Biochemist: Which surface of this bacterial histidine kinase does the 89-residue minibinder cover?

Target: MPRISDKVATAVYRITQESLTNVARHSGASRVDVFLRADDGALLLTVEDDGRGFDPDRLGESGGLGVIGMRERASLIGGTLSIGSRPGGGVRIDLNVPLDVAQGEPA

Starting binder: QNEEEEEEEEEEEEEEERRRNRILIITIRIEFDKKKGDEDEEEIKIIFEMMLDGKPYVKDLARIPEKPDDPETIAKFLIKLLLKLLRLQ

Computed backbone of the complex, before any changes:
């Protein structure tokens, strides 16, 4: 089993929760895929749907999706959150958490 | 006798190394079937796979509900499942 701290596990749980909630409440999607890969070097999480998406260039279109909170949770565990979308093209969230440096968690 | 002891030591080292270097993969697909033809307009299908080092891994996993009736209930279930899987590591 890869080593994953409780802090990392909690953040991944909350990001997954927010992502799936967005799909359930906002997307109108017919499909959502969740992919998690973890080894000793990194944890990768992808949540992707085929819903309505949003225009990333418009101010505030992602405001109801909790993106700021998800990015903050990723940052607290030393990870990086990416979000991609276009109108009619669904939403894709990618979380990358390096685990080799997470033995001594960043402040 | 010495051969058995050497084999046991090699097996222990291999097992410990496998534990440290394991690759966990979880794939979940949720489909919201919107076909017209049944009295139930929306049907939810959940496809779940879990692999450890390319092999199926099963340990104290929560069962998928028989037929959740809305997307929010499914999301809550999947979140609980993911939490359990992350803590089983």
């Amino acid at each position: 089993m890869p080593r994953i701290s409780d802090k990392v596990a909690t953040a991944v749980y909350r990001i997954t929760q927010e992502s799936l909630t967005n799909v359930a409440r906002h997307s109108g999607a017919s499909r959502v895929d969740v992919f998690l890969r973890a080894d000793d070097g990194a944890l990768l999480l992808t949540v992707e749907d085929d819903g309505r998406g949003f225009d990333p260039d418009r101010l505030g279109e992602s405001g109801g999706l909790g993106v700021i909170g998800m990015r903050e949770r990723a940052s607290l565990i030393g990870g990086t959150l990416s979000i991609g979308s276009r109108p009619g093209g669904g939403v894709r969230i990618d979380l990358n958490v390096p685990l080799d440096v997470a033995q001594g968690e960043p402040a | 006798q010495n051969e058995e002891e050497e084999e046991e030591e090699e097996e222990e080292e291999e097992e410990e190394e496998r534990r440290r270097n394991r690759i966990l993969i979880i794939t979940i697909r949720i489909e919201f079937d919107k076909k017209k033809g049944d009295e139930d307009e929306e049907e939810i299908k959940i496809i779940f796979e879990m692999m450890l080092d390319g092999k199926p891994y099963v340990k104290d996993l929560a069962r998928i509900p028989e037929k959740p009736d809305d997307p929010e209930t499914i999301a809550k279930f999947l979140i609980k499942l993911l939490l359990k899987l992350l803590r089983l590591q």

Structural biologist: It covers an exposed strand and the helix beside it. The binder's first strand pairs with the target strand, while its second helix lies against the target helix. All structures and outcomes here are computed predictions, with nothing measured at the bench.

Biochemist: Does R29F weaken the interaction?

Structural biologist: Yes, the predicted interaction is weaker than the starting design's. Arg29, on the binder's first strand, forms a salt bridge with target Asp33 and rests against target Arg31 despite their like charges. Phenylalanine leaves the binder without a reliable placement, suggesting that the salt bridge outweighs the repulsion.

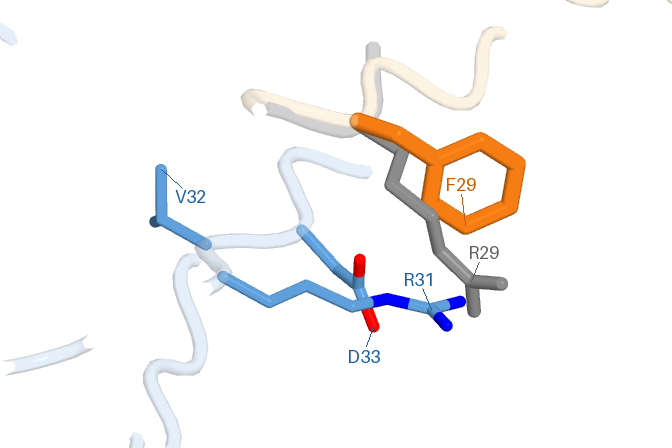
R29F beside target Arg31, Val32 and Asp33, with the old side chain gray, the new one orange and target residues blue. Here and below, any dashes link polar atoms that lie close in one sampled model; the text counts only contacts that most of the models share.

Biochemist: Is binding impaired by I26V?

Structural biologist: No, predicted binding is preserved. This strand position keeps its backbone hydrogen bond to target Leu36 but loses side-chain contact with it, apparently at little cost. The start remains the running best.

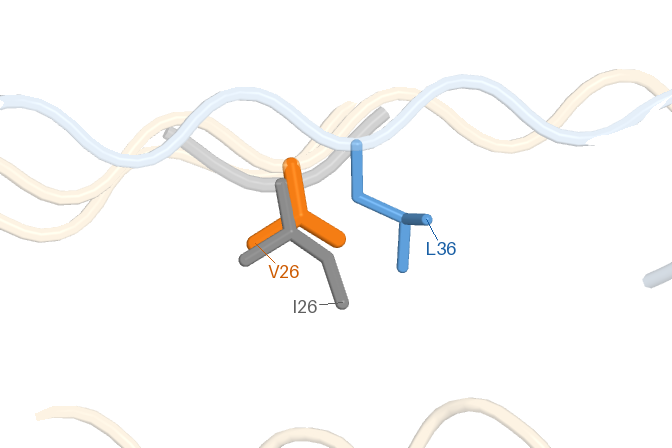
I26V with target Leu36.

Biochemist: Does binding rise after L82N?

Structural biologist: No, it is predicted to fall. Leu82, on the binder's second helix, sits against target Thr16, and with asparagine the docking becomes uncertain. A polar amide probably suits this sheltered spot poorly.

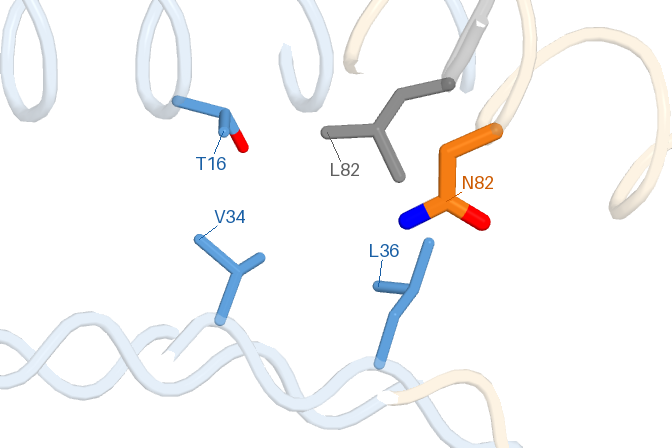
L82N with target Thr16, Val34 and Leu36.

Biochemist: Before I order F32L+A75Q, does it hurt binding?

Structural biologist: Yes, modelled binding suffers. Binder Phe32 contacts target Ser30 and Val32 and shares a backbone hydrogen bond with that serine, while Ala75 on the binder's helix meets target Leu20. The altered design has no convincing bound arrangement. Losing the ring, placing an amide against leucine, or both could be responsible.

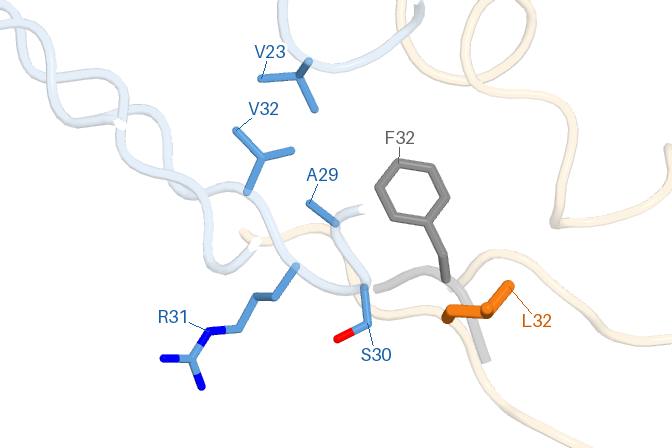
F32L with target Val23, Ser30 and Val32 among its neighbors.

Biochemist: Does L83E+L88E weaken the interaction?

Structural biologist: No, the computed interaction is essentially unaffected. On the binder's second helix, Leu83 lies against target Tyr13 and Leu88 grazes target Met1. Neither glutamate holds a lasting contact, so those interactions seem dispensable here. The pair is not carried forward.

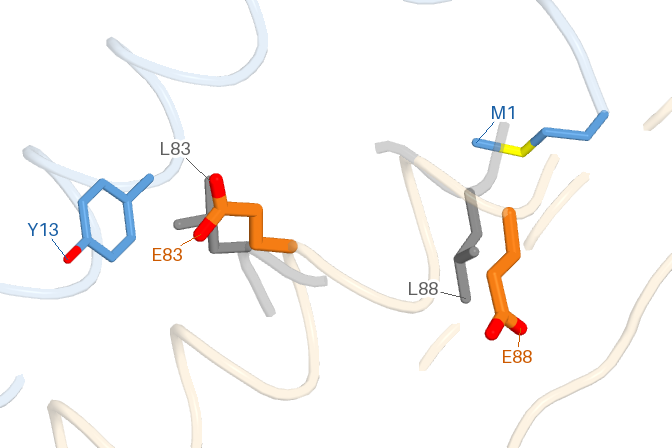
L83E+L88E with target Met1 and Tyr13.

Biochemist: Is binding impaired by A75I+Q89F?

Structural biologist: Not at all; predicted binding is enhanced, and this becomes the running best. Binder Ile75 meets target Leu20, as alanine does. At the binder's tail, Phe89 trades glutamine's contact with target Met1 for target Arg3, Ile4 and Ala38. Binder Arg19 and Arg20 gain backbone hydrogen bonds to target Arg3, although binder Arg22 now sits near that like charge. Binder Leu52 and Pro71 lose touch with target Met1 and Ala24, respectively. Extra hydrophobic burial plausibly helps, but neither substitution can be credited alone.

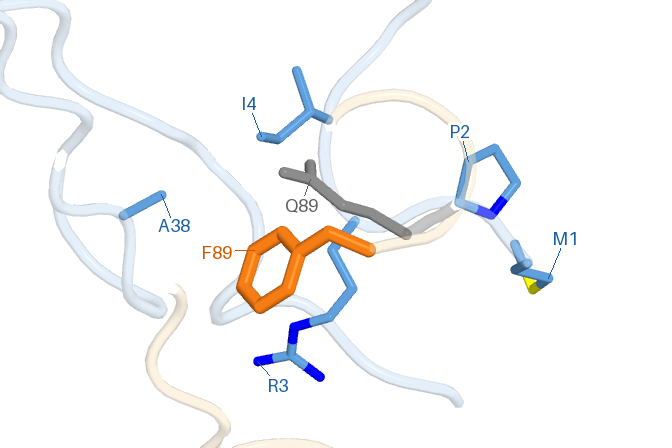
Q89F with target Met1, Pro2, Arg3, Ile4 and Ala38.

Biochemist: On that background, does binding rise with L24F?

Structural biologist: No, it falls in the prediction. Binder Leu24, on the pairing strand, touches target Leu36 and shares a backbone hydrogen bond with target Ala38. Phenylalanine keeps both and adds packing against target Ile4 and Ala38, while neighboring contacts rearrange. The contacts don't explain the decline, and leucine stays.

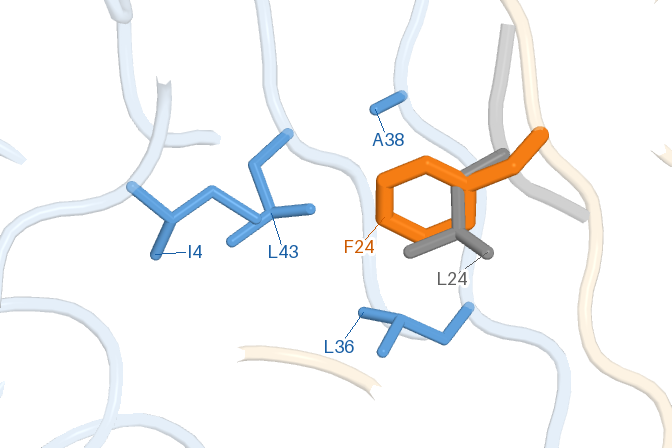
L24F with target Ile4, Leu36, Ala38 and Leu43.

Biochemist: Before I23S goes on the order sheet, does it hurt binding?

Structural biologist: No, it is actually predicted to help, and it joins the running best. Ile23, in the loop before the binder's first strand, leans on target Arg37, whereas serine only brushes target Ala38. Binder Arg20 also loses its bond to target Arg3, and binder Ile79 its contact with target Thr16. A small polar residue may suit the loop, but the contacts offer no clear reason.

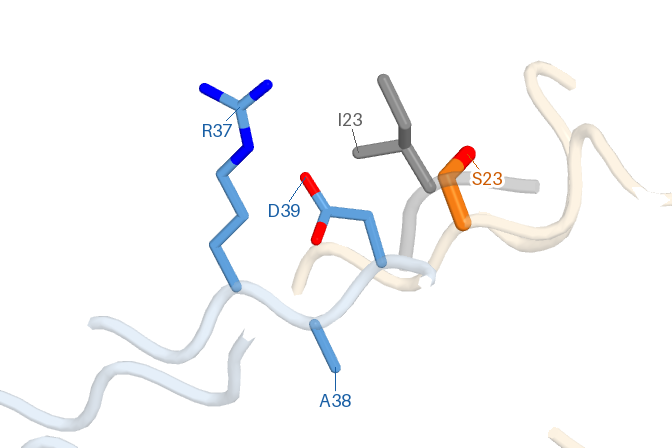
I23S with target Arg37, Ala38 and Asp39.

Biochemist: Does T73K weaken the interaction?

Structural biologist: No, the modelled interaction hardly changes, so threonine stays. Neither residue at this position on the binder's second helix consistently reaches the target, which probably explains the tolerance. Elsewhere, binder Ile26 and Leu86 pick up target Leu36 and Ile4, respectively, while binder Leu82 loses target Thr16.

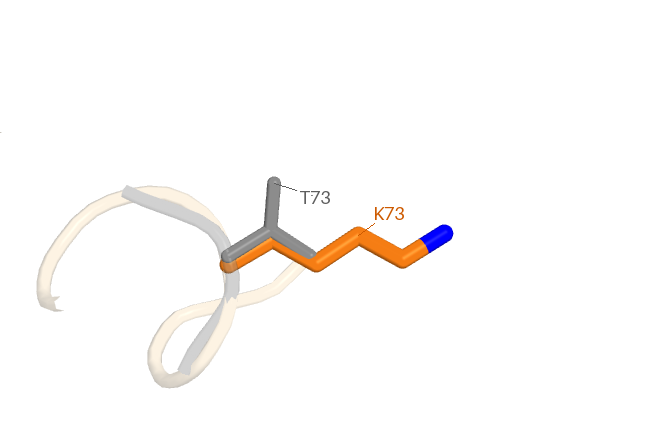
T73K, with no target residue close enough to be drawn.

Biochemist: Is binding impaired by I28H?

Structural biologist: Yes, predicted binding is severely impaired. Binder Ile28 sits mid-strand, engaging target Val34 through both a backbone hydrogen bond and its side chain. With histidine, no dependable complex emerges. The site likely needs a hydrophobic residue that favors a strand, and a polar ring is a poor substitute.

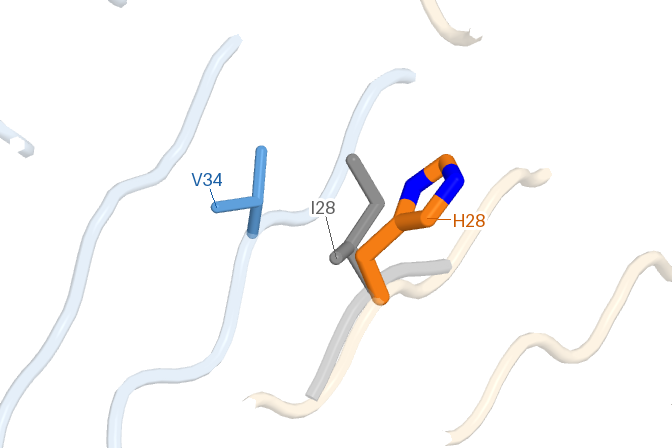
I28H with target Val34.

Biochemist: Tell me whether binding rises after R19Q.

Structural biologist: No, computed binding stays flat, and the running best is unchanged. This position on the binder's first helix makes a backbone hydrogen bond to target Arg3 with either residue, so the side chain seems to matter little.

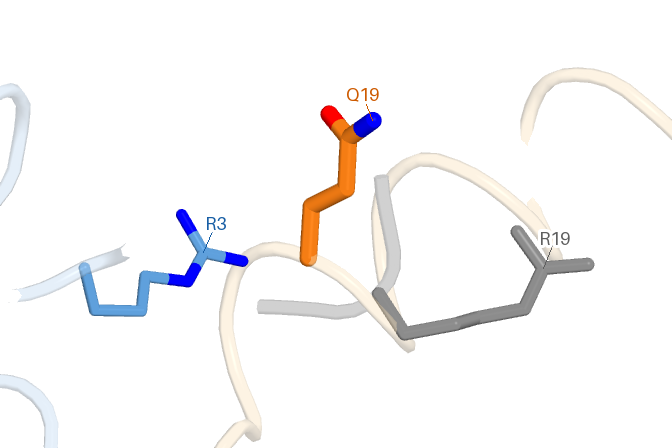
R19Q with target Arg3.

Biochemist: If I order I28P, should I expect it to hurt binding?

Structural biologist: Yes, binding is expected to suffer badly. In place of binder Ile28's hydrogen bond and packing with target Val34, there is no trustworthy docking at all. Proline lacks a backbone amide hydrogen and distorts strands, so it probably disrupts the pairing itself.

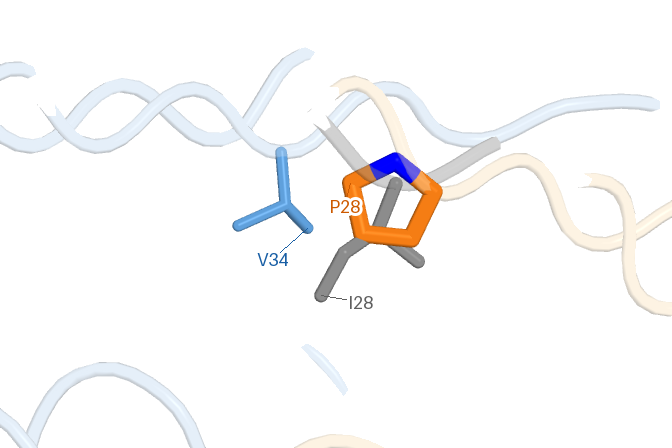
I28P with target Val34.

Biochemist: Does I26K weaken the interaction?

Structural biologist: Yes, the predicted interaction is far weaker. Binder Ile26 pairs with the backbone of target Leu36, but the lysine design cannot be placed with confidence. Since valine is tolerated, the position seems to need a nonpolar, strand-favoring residue, and lysine may bring an unpaired charge into a buried space.

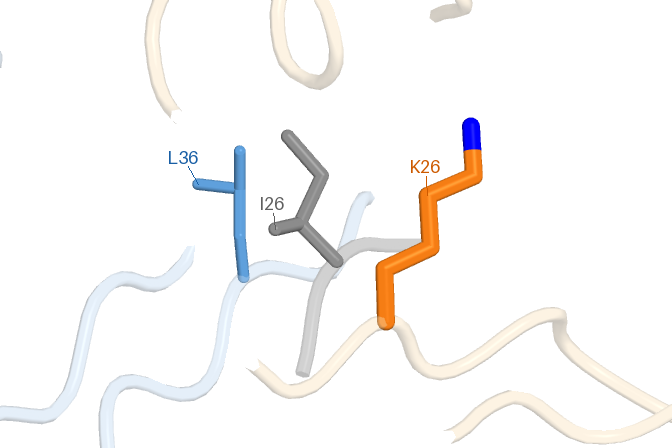
I26K with target Leu36.

Biochemist: Is binding impaired by I30A?

Structural biologist: Yes, modelled binding is impaired. Alanine keeps this strand position's backbone hydrogen bond to target Val32 but loses isoleucine's packing against it. Binder Phe32 also loses target Val23. New contacts elsewhere, including binder Pro71 with target Ala24, apparently fail to make up for the missing bulk.

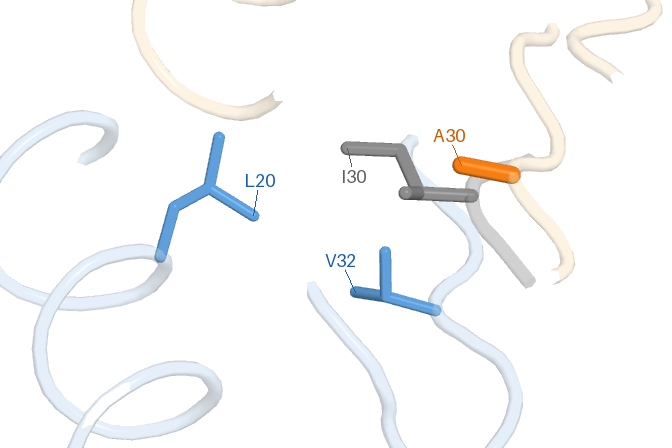
I30A with target Leu20 and Val32.

Biochemist: Does binding rise after I79V?

Structural biologist: Yes, it is predicted to rise, giving a new running best. On the binder's second helix, Ile79 contacts target Tyr13 and Gln17; valine keeps both and adds target Thr16. Binder Thr27 also gains target Phe35, and binder Ile30 gains target Leu20. The smaller side chain may let helix and strand settle more snugly.

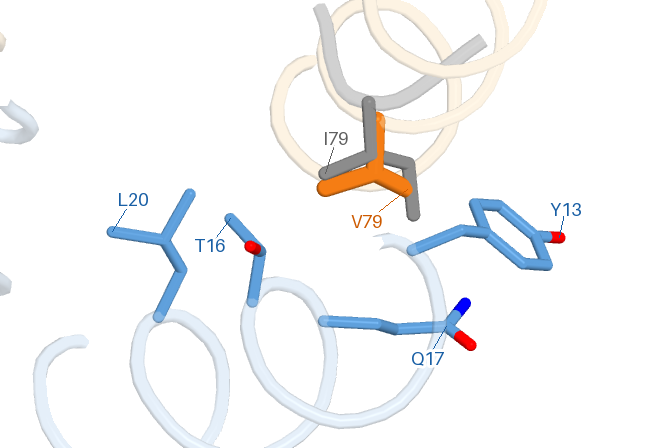
I79V with target Tyr13, Thr16, Gln17 and Leu20.

Biochemist: Before I add K76D to the order, does it hurt binding?

Structural biologist: No, it is essentially neutral in the prediction, and lysine stays. Either residue at this position on the binder's second helix only skims target Gln17, so the charge reversal probably has little to act on.

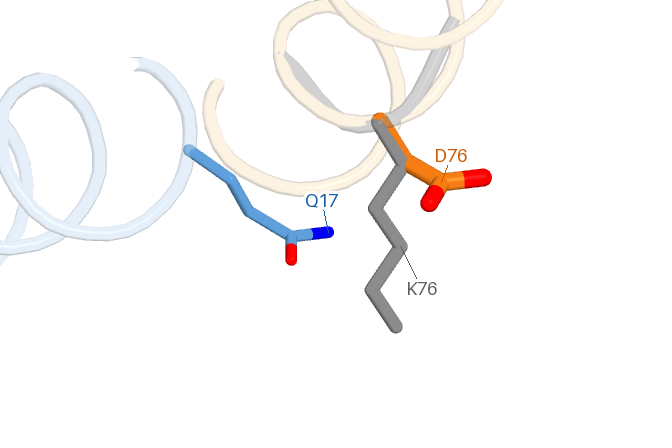
K76D with target Gln17.

Biochemist: Which design is best overall?

Structural biologist: The one carrying I23S+A75I+I79V+Q89F. It is predicted to bind far better than the start, with a confidently modelled interface.

Its sequence is: QNEEEEEEEEEEEEEEERRRNRSLIITIRIEFDKKKGDEDEEEIKIIFEMMLDGKPYVKDLARIPEKPDDPETIIKFLVKLLLKLLRLF

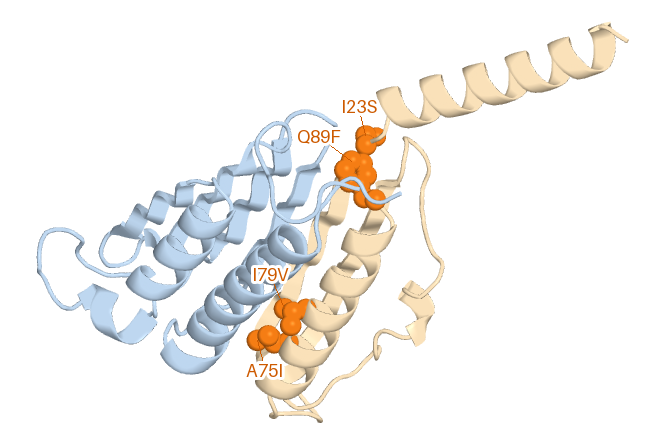
The whole final complex, with the target pale blue, the binder pale orange and side chains that differ from the start as orange spheres.

Biochemist: So what does this target want from a binder?

Structural biologist: The predictions favor a binder strand that pairs with the target backbone from Ser30 to Ala38. That strand does well with branched hydrophobic side chains: Leu24, isoleucine or valine at 26, Ile28 and Ile30. Binder Arg29 supplies a positive partner for target Asp33, and binder Phe32 covers target Val23 and Val32, though its contribution is never isolated.

Against the target helix, they favor a nonpolar binder face with compact Val79 and with Leu82, flanked by salt bridges from binder Glu72 and Arg87 to target Arg25 and Asp6, whose importance is untested. Binder Ile75 and an aromatic Phe89 are favored as a pair, and small, polar Ser23 is preferred to isoleucine in the loop. Binder positions 19, 73, 76, 83 and 88 tolerate the polar or charged replacements tried.

On the binder, the predictions argue most strongly against lysine at 26 and histidine or proline at 28. They also disfavor alanine at 30, asparagine at 82, phenylalanine at 24 or 29, and F32L+A75Q together. Fit appears to matter more than size, so a larger side chain with extra contacts is no guarantee of better predicted binding.